# Fitting an antibody to the shell protein PduT

The surface this antibody covered was a stretch of beta sheet with a helix and loops at its margins, largely hydrophobic but dotted with polar and charged side chains. It belongs to a BMC domain of PduT, a bacterial microcompartment shell protein from Citrobacter freundii. All structures and binding effects here were predicted, and experiments might show something different.

Target sequence: AIGILELTSIAKGMEAGDAMLKSANVNLLVSKTICPGKFLLMLGGDVGAVQQAIATGTSLAGDMLVDSLVLPNIHASVLPAIS

Starting antibody Fv: VH: EVQLVQSGAEVKKPGSSVKVSCKASGYDYDLYIIHWVRQAPGQGLEWIGEIFDFLGAINYNQKFKDRATLTVDKSTSTAYMELSSLRSEDTAVYYCARMPVFYSANKQLGIWGQGTLVTVSS VL: DIQMTQSPSSVSASVGDRVTITCKASQGVINFLAWYQQKPGKSPKLLIYAAGNLQSGVPSRFSDSGSGTDFTLTISSLQPEDFATYFCQQYYSLPNTFGGGTKVEIK

This is the structural model for those sequences.
Amino acid sequence: AIGILELTSIAKGMEAGDAMLKSANVNLLVSKTICPGKFLLMLGGDVGAVQQAIATGTSLAGDMLVDSLVLPNIHASVLPAIS
Amino acid sequence: EVQLVQSGAEVKKPGSSVKVSCKASGYDYDLYIIHWVRQAPGQGLEWIGEIFDFLGAINYNQKFKDRATLTVDKSTSTAYMELSSLRSEDTAVYYCARMPVFYSANKQLGIWGQGTLVTVSS
Amino acid sequence: DIQMTQSPSSVSASVGDRVTITCKASQGVINFLAWYQQKPGKSPKLLIYAAGNLQSGVPSRFSDSGSGTDFTLTISSLQPEDFATYFCQQYYSLPNTFGGGTKVEIK
């Protein structure tokens, strides 16, 4: 599974990313700015772990959350090349 | 607003191939997932596969894995589905559908192309 | 493959009626279930995703319930524009699979 989080703050995004990695057995796949003022996080792991991480990150993001998404059937192991 | 415009209807002979295009119009971001779904006349929907080009992820329904090929041309914002070794059972309307990763209004297959009728006749 | 069984296959109803459509998965899909509406000659339209989340612009008369294997779509007061075919879809496990559809028609 892959979890995706978009925020309007780089600092909040880094904080949320750290908390998500500590709260569940997930791997960080992407942590980067994508548009002026927006921050993207992508995580891989089992569906339950990813759901838990996204819940944690969403709670921390608060008003800075743009969007979150869980893709339950995309395999993290086939994503070695990140732009 | 994003619209998906598909190529026109095609009539094909058994054993040939078809390549259906799906062009995104309007503003869009690199982070989108294109799904391909077909609907045989009077029947339900069948998922063919998906492509998340940003991550290089392509997943096929195992039923189509040996015959279907999904690609994206980023320069033209166009996705393609090619189906080879066509049979009469492949006669269907083929849809592209887009799951935008951002802008929360469309979390699943919320944006669909108009469909492309592919008729396979002997 | 996870099979999605919809019932009924069709229902005849009048404007103002409450319509209930059920969808049963052959295996648990947690809440990774979506509902679509399709009118003749048109592409499907997303109504509900992640079981319980109403898509933006969809009227509040549409709701769903359930989790795991048993899911229900409810139209609380049928409107003329609601006569269509409805599909469920699981997206928990590959391949993504759809229910066989339920045609809601005027009687």

Residues are numbered sequentially along each chain, not by an antibody scheme. At the start, heavy-chain Leu31, Ile33, Phe52, Phe54 and Leu55 covered a greasy patch formed by target Ile4, Leu40, Met42, Leu71 and Leu79. The third heavy-chain loop hydrogen-bonded to target Asp67, while light-chain Phe32 lay against target Val47, Gln51, Val70 and Pro72. Each round applied several swaps at once to the best design so far, so explanations involving any single swap are inferences.

Round 1. With heavy-chain Asp30Thr, Val101Tyr, Phe102Trp and Gln108Tyr, the modelled interface improved. Position 101 moved from target Ile4 to Leu69 and Leu71. Position 102 left target Glu6 and Leu40 for Gln51 and Val70, forming a backbone-to-backbone hydrogen bond with the latter. Thr30 reached target Ile34, while position 108 still had no steady partner. Gripping the target strand through both side chains and backbone probably helped, and all four swaps were carried forward.

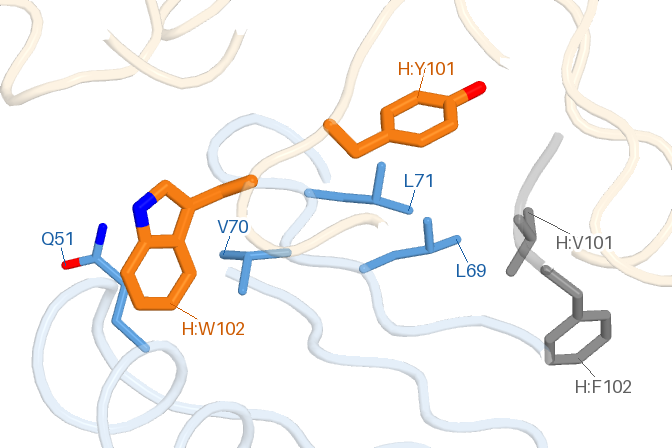
Heavy-chain Phe102Trp and Val101Tyr, with the old binder laid onto the new pose, showing old side chains in gray, new ones in orange and target Gln51, Leu69, Val70 and Leu71 in blue. The close-ups each come from a single predicted structure, whose polar contacts are dashed; the text counts only contacts that most of the models share.

Round 2. Heavy-chain Tyr29Met, Phe52Ile, Tyr101Ile and Trp102Tyr left the modelled interface about the same and were not kept. Ile101 still covered target Leu69 and Leu71, and Tyr102 preserved the tryptophan's packing and backbone bond, suggesting some latitude at both positions. Position 52 traded target Ile4 and Leu71 for Ile74, and position 29 stayed out of contact.

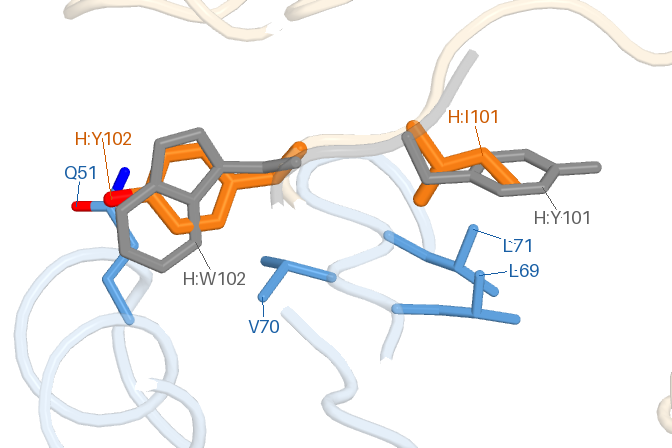
Heavy-chain Tyr101Ile and Trp102Tyr beside target Gln51, Leu69, Val70 and Leu71.

Round 3. After heavy-chain Trp102Asn and Tyr103Phe and light-chain Tyr91Met, the modelled interface deteriorated. Small, polar Asn102 gave up target Gln51 and Val70 and only grazed Glu6. The pose shifted, with Phe103 leaving the target helix for Ile4, Glu6, Asp67 and Leu69. Losing the large ring at 102 may have unseated the loop.

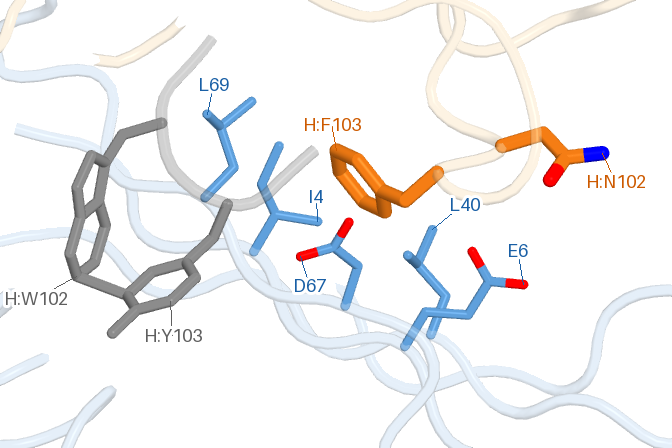
Heavy-chain Tyr103Phe and Trp102Asn near target Ile4, Glu6, Asp67 and Leu69, with the old binder laid onto the new pose.

Round 4. Heavy-chain Ile33Tyr, Tyr103Ser and Ser104His came with light-chain Asn96Tyr, and the modelled interface deteriorated sharply. Previously, Ile33 had rested on target Leu71, and Ser104 had hydrogen-bonded to target Asp67 and Ser68. Rings may have been too bulky for those sites, but the antibody could not be placed reliably enough to tell.

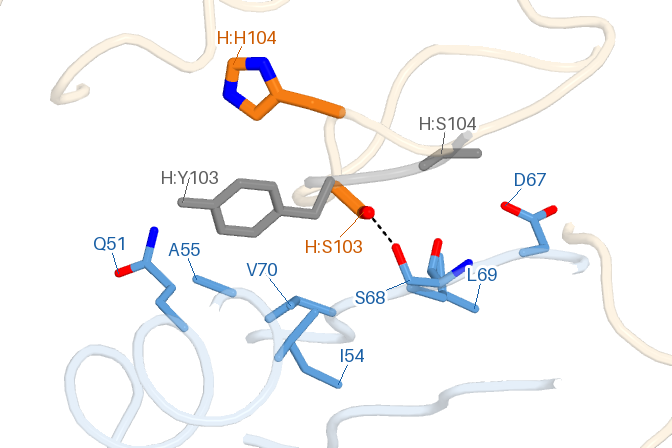
Heavy-chain Tyr103Ser and Ser104His with target Ile54, Ala55, Asp67 and Ser68.

Round 5. The heavy chain received Leu55Val, Asn59Phe, Ser104Met and Ala105Ser, and the modelled interface deteriorated. No dependable pose emerged. Valine has less reach than the leucine that had touched target Met42, and methionine lacks the hydroxyl that serine had offered target Asp67, so either could have contributed.

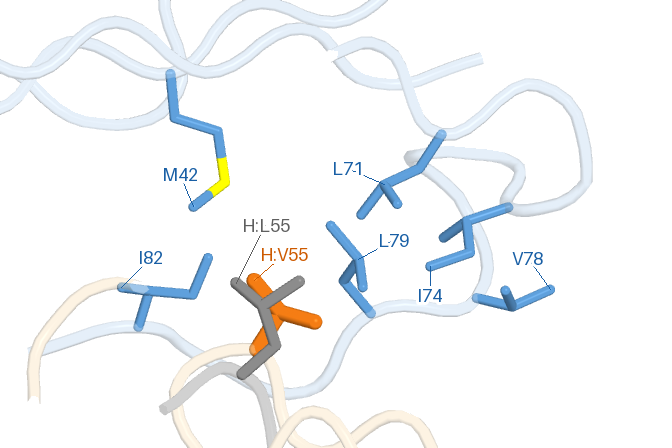
Heavy-chain Leu55Val among target Met42, Leu71, Leu79 and Ile82.

Round 6. Combining heavy-chain Leu31Asn, Ile33Trp and Leu55Ile with light-chain Asn96Ser made the modelled interface deteriorate badly. Leu31 had nestled among target Ile4, Leu40 and Leu69, a hydrophobic setting unlikely to suit an amide. Tryptophan may also have crowded target Leu71, though the new contacts could not be determined.

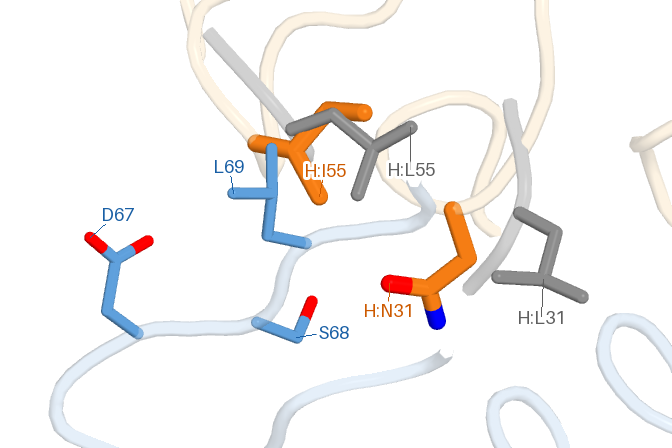
Heavy-chain Leu55Ile and Leu31Asn with target Asp67, Ser68 and Leu69, the old binder overlaid on the new pose.

Round 7. With heavy-chain Glu50His and Leu55Ile and light-chain Phe32Leu, the modelled interface deteriorated steeply. The light-chain phenylalanine had spanned target Val47, Gln51, Val70 and Pro72, and leucine offers no comparable flat face. Because the pose was uncertain, the changes beside target Asn73 and Met42 remained suspects too.

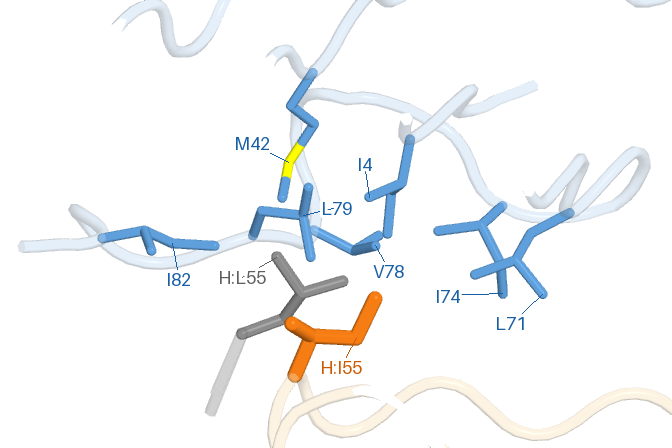
Heavy-chain Leu55Ile among target Ile4, Met42, Leu79 and Ile82.

Round 8. Heavy-chain Phe54Leu, Tyr103Gly, Tyr108Asn and Leu109Ser left the modelled interface essentially unchanged, so the round 1 design stayed. Gly103 lost the ring's contacts with target Ile54 and Ala55 but kept the backbone bond to Ser68, and heavy-chain Trp102 took over Ile54, perhaps compensating. Position 54 moved from target Leu40 to Met42, while positions 108 and 109 had no steady partners.

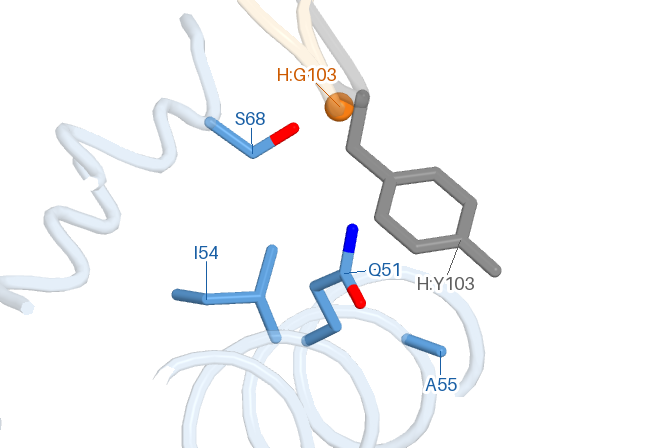
Heavy-chain Tyr103Gly beside target Gln51, Ile54, Ala55 and Ser68.

Round 9. Heavy-chain Ile33Phe, Tyr103Phe and Ser104Tyr brought a large deterioration in the modelled interface. As in round 4, rings replaced both the isoleucine on target Leu71 and the serine bonded to target Asp67, and no convincing pose remained. Crowding was plausible at either site.

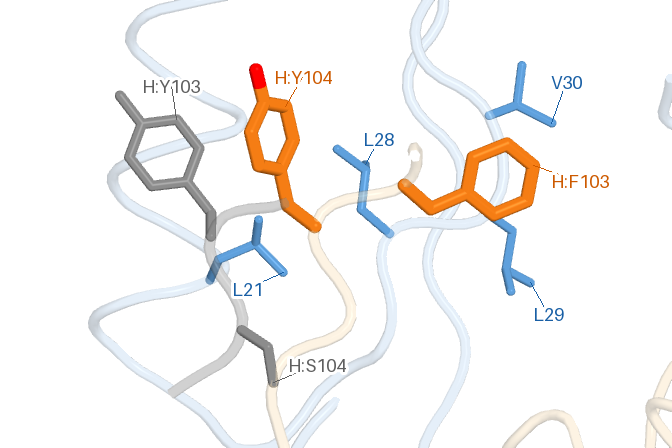
Heavy-chain Tyr103Phe and Ser104Tyr with target Leu21, Leu28, Leu29 and Val30, the old binder overlaid on the new pose.

Round 10. Under heavy-chain Trp102Leu, Tyr103Lys and Asn106Ser, the modelled interface deteriorated. These swaps removed the ring on target Gln51 and Val70, put a charge where tyrosine had met target Ile54 and Ala55, and shortened a hydrogen-bond partner of target Asp67. The predicted placement was too uncertain to show which mattered.

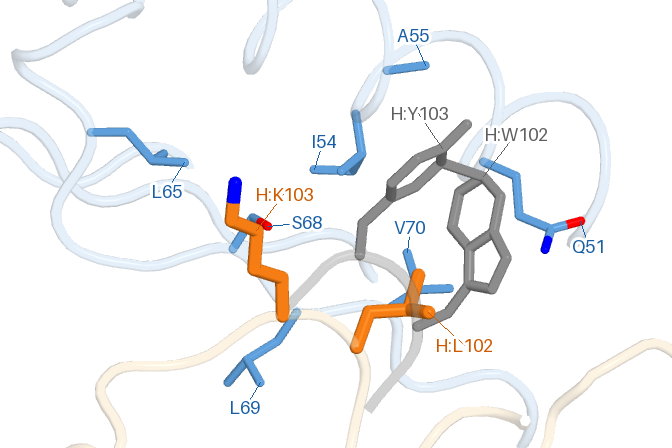
Heavy-chain Tyr103Lys and Trp102Leu near target Gln51, Ile54, Ala55 and Val70.

Round 11. Heavy-chain Leu31Tyr joined light-chain Asn31Ser and Tyr91Ser, and the modelled interface deteriorated severely. Tyrosine may have fitted the leucine's site on target Ile4, Leu40 and Leu69 poorly, and serine may have been too short to keep the asparagine's hydrogen bond to target Gln51. There was no trustworthy pose against which to check either idea.

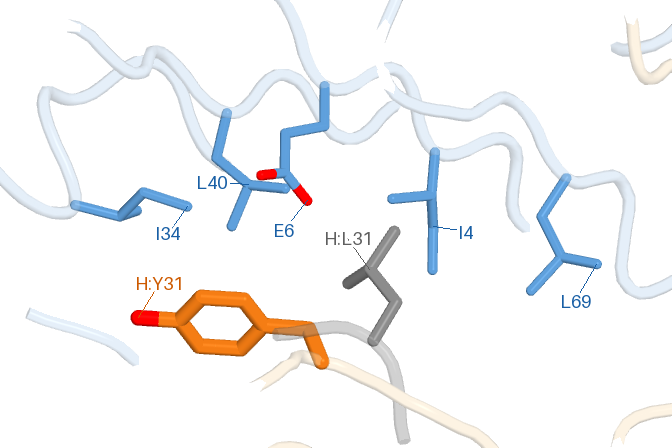
Heavy-chain Leu31Tyr among target Ile4, Glu6, Ile34, Leu40 and Leu69.

Round 12. When heavy-chain Trp102Phe and Ala105His were paired with light-chain Phe32Trp and Leu94Gln, the modelled interface deteriorated greatly. The original rings had both contacted target Gln51 and Val70, so resizing them together may have spoiled a shared fit. The other swaps altered partners of target Leu65 and Asn73, and the new arrangement was unresolved.

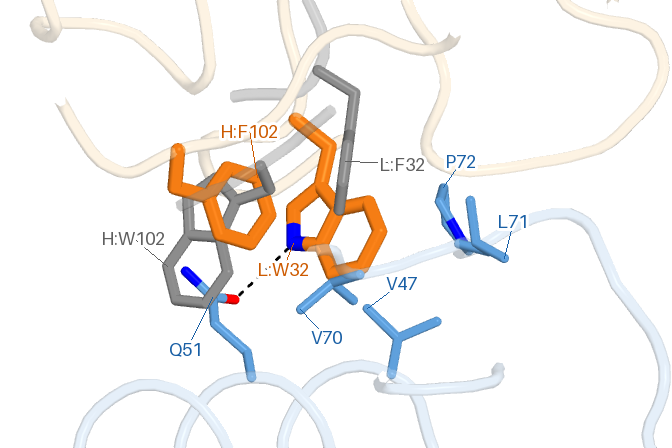
Light-chain Phe32Trp and heavy-chain Trp102Phe beside target Val47, Gln51, Val70 and Pro72.

Round 13. Heavy-chain Leu31Phe, Tyr103Leu and Asn106Tyr, together with light-chain Asn31Leu, made the modelled interface deteriorate sharply. Both asparagines had supplied hydrogen bonds, the heavy-chain one to target Asp67 and the light-chain one to target Gln51. Removing those amides while enlarging heavy-chain position 31 was a plausible cause, though the pose was unreliable.

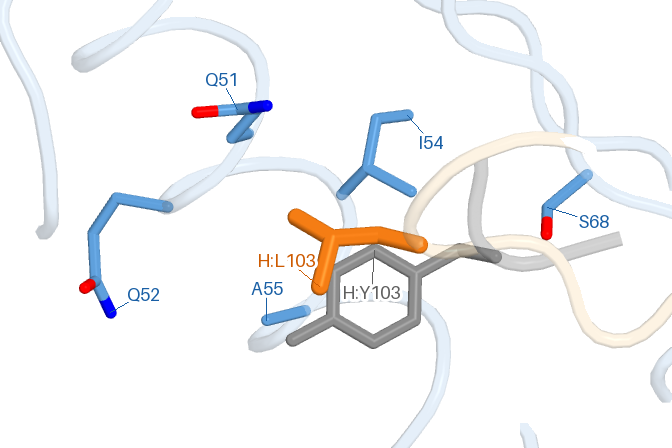
Heavy-chain Tyr103Leu near target Gln51, Ile54, Ala55 and Ser68.

Round 14. After heavy-chain Ala57Leu, Tyr103Gly, Ala105Pro and Leu109Ser, the modelled interface improved. Leu57 reached target Ile74 and Val78, where alanine had made no steady contact. Gly103 only brushed target Ile54 and Ser68, Pro105 let go of target Leu65, and heavy-chain Asp28 came close to the like-charged target Glu6. The added hydrophobic coverage seems to have outweighed these apparent costs. This became the best design so far.

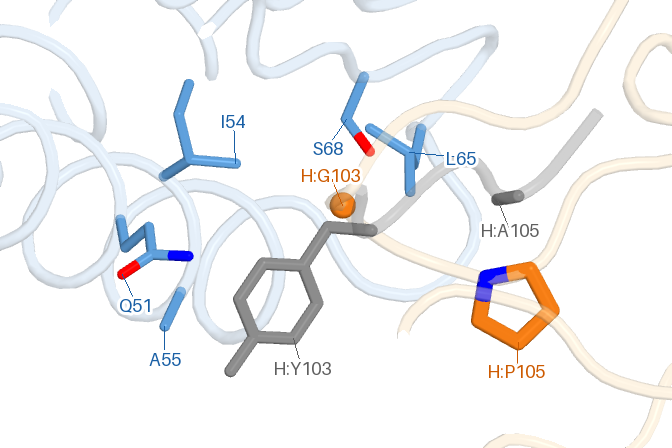
Heavy-chain Tyr103Gly and Ala105Pro with target Ile54, Ala55, Leu65 and Ser68.

Round 15. The heavy chain took Thr30Lys, Leu31Lys, Phe54Val and Ser104Tyr, and the modelled interface deteriorated badly. Leu31 had lain against target Ile4, Asp67 and Leu69, where burying a lysine could be costly despite the nearby acid. Valine also offered less bulk for target Leu40 and Met42. Without a credible pose, both explanations remained tentative.

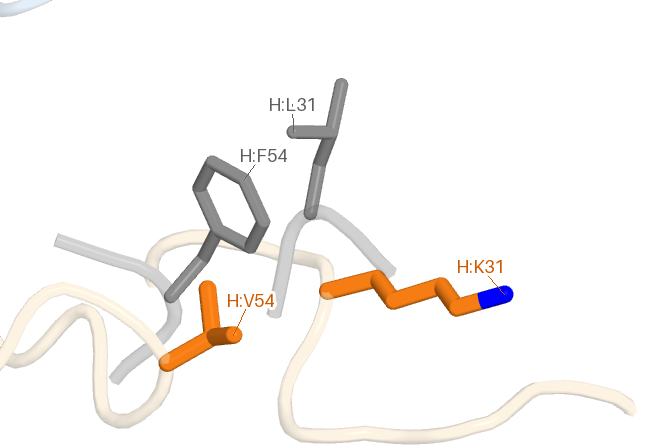
Heavy-chain Leu31Lys and Phe54Val, with the old binder laid onto the new pose.

Round 16. With heavy-chain Leu31Tyr and light-chain Ser93Thr and Leu94His, the modelled interface deteriorated. Tyr31 abandoned target Ile4, Asp67 and Leu69 for Ile34 and Leu40, and light-chain Ile30 and Asn31 lost their hold on target Val47 and Gln51. New hydrogen bonds, from light-chain His94 to target Asn73 and from heavy-chain Tyr32 to target Glu6 and Asp67, apparently could not make up the difference.

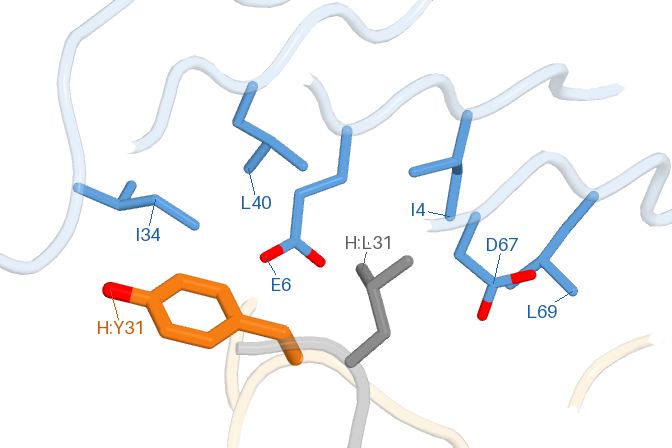
Heavy-chain Leu31Tyr beside target Ile4, Ile34, Leu40, Asp67 and Leu69.

Round 17. Heavy-chain Leu57Ala, Tyr101Leu and Lys107Gly went in with light-chain Leu33Phe, and the modelled interface deteriorated. Ala57 no longer reached target Ile74 and Val78, while Leu101 kept target Leu69 but lost Leu71. The other two positions had no steady contacts before or after. The result fitted a useful role for Leu57 without isolating it.

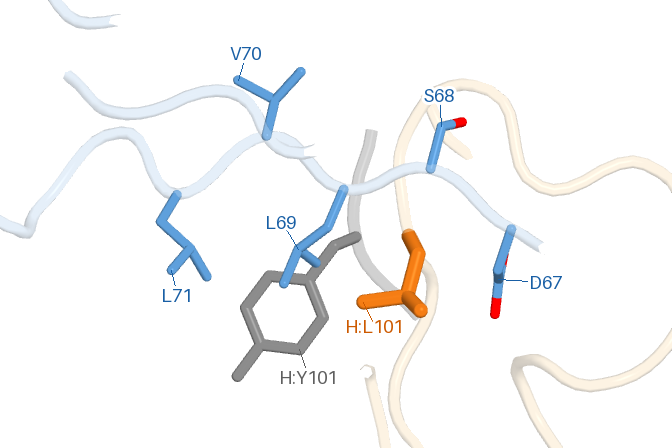
Heavy-chain Tyr101Leu alongside target Asp67 through Leu71.

Round 18. Heavy-chain Tyr32Asn, Phe54Leu and Gly56Asp improved the modelled interface and were carried forward. Their own contacts did not explain why: Asn32 and Asp56 had no steady partners, and Leu54 merely grazed target Leu40, where phenylalanine had covered Leu40 and Met42. The benefit may have been indirect, since heavy-chain Ser104 gained a hydrogen bond to target Asp67 and heavy-chain Asp28 no longer sat close to target Glu6.

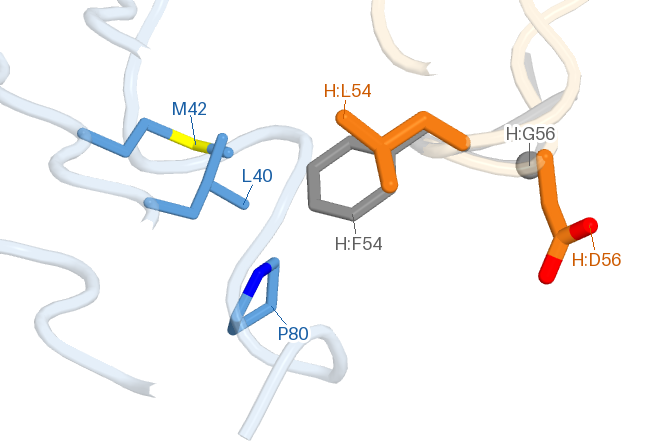
Heavy-chain Phe54Leu and Gly56Asp near target Leu40, Met42 and Pro80.

Round 19. With heavy-chain Tyr27Trp, Thr30His and Gly103Thr and light-chain Leu94Asn, the modelled interface held roughly level, and the swaps were not kept. His30 added a hydrogen bond to the backbone of target Cys35, Thr103 settled against target Ile54 and Val70, and Asn94 bonded to target Asn73. However, position 27 lost its bond to target Lys38, and heavy-chain Tyr101 and Trp102 gave up packing against target Leu69, Gln51 and Ile54. Gains and losses appeared to cancel.

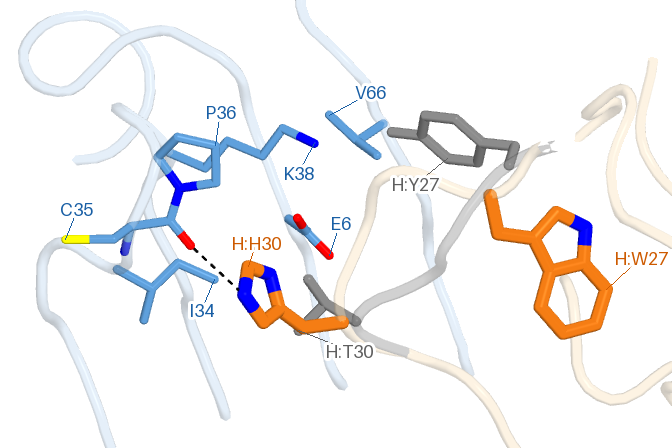
Heavy-chain Thr30His and Tyr27Trp with target Glu6, Ile34, Cys35 and Lys38.

The best design overall came from round 18 and combined the swaps of rounds 1, 14 and 18, all in the heavy chain. Its modelled interface was greatly improved over the start, although it was predicted with only moderate confidence.

Final design: VH: EVQLVQSGAEVKKPGSSVKVSCKASGYDYTLNIIHWVRQAPGQGLEWIGEIFDLLDLINYNQKFKDRATLTVDKSTSTAYMELSSLRSEDTAVYYCARMPYWGSPNKYSGIWGQGTLVTVSS VL: DIQMTQSPSSVSASVGDRVTITCKASQGVINFLAWYQQKPGKSPKLLIYAAGNLQSGVPSRFSDSGSGTDFTLTISSLQPEDFATYFCQQYYSLPNTFGGGTKVEIK

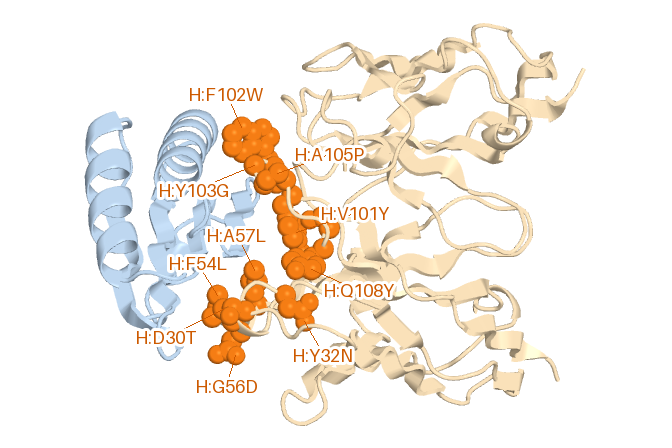
The whole final complex, with the target in pale blue, the binder in pale orange and side chains that differ from the start as orange spheres.

Against this target, the predictions favored hydrophobic side chains of the right size across the sheet and adjoining loop. Heavy-chain Leu31 covered target Ile4 and Leu69, Phe52 covered target Ile4 and Leu71, Leu55 met target Met42, Leu79 and Ile82, and Leu57 reached target Ile74. Rings carried the other side of the site: heavy-chain Tyr101 on target Leu69, heavy-chain Trp102 on target Gln51, Ile54 and Val70, and light-chain Phe32 between target Val47 and Pro72. Isoleucine at heavy-chain 101 and tyrosine at 102 were tolerated together, and position 103 needed no side chain.

The favored designs also met the target's polar groups. In the best one, the third heavy-chain loop used its backbone to bond to target Ser68 and Val70, while target Asp67 received a salt bridge from heavy-chain Arg98 and a hydrogen bond from heavy-chain Ser104. Heavy-chain Tyr27 and Thr30 and light-chain Asn31 bonded to target Lys38, Glu6 and Gln51, respectively.

The predictions disfavored designs with aromatic or polar replacements for heavy-chain Leu31, rings at heavy-chain 33, a non-aromatic residue at heavy-chain 102, bulk at heavy-chain 104, or changes to light-chain Asn31 or Phe32. Each warning came from grouped swaps, but together they pointed toward preserving the close hydrophobic fit and avoiding extra hydrogen bonds gained at its expense.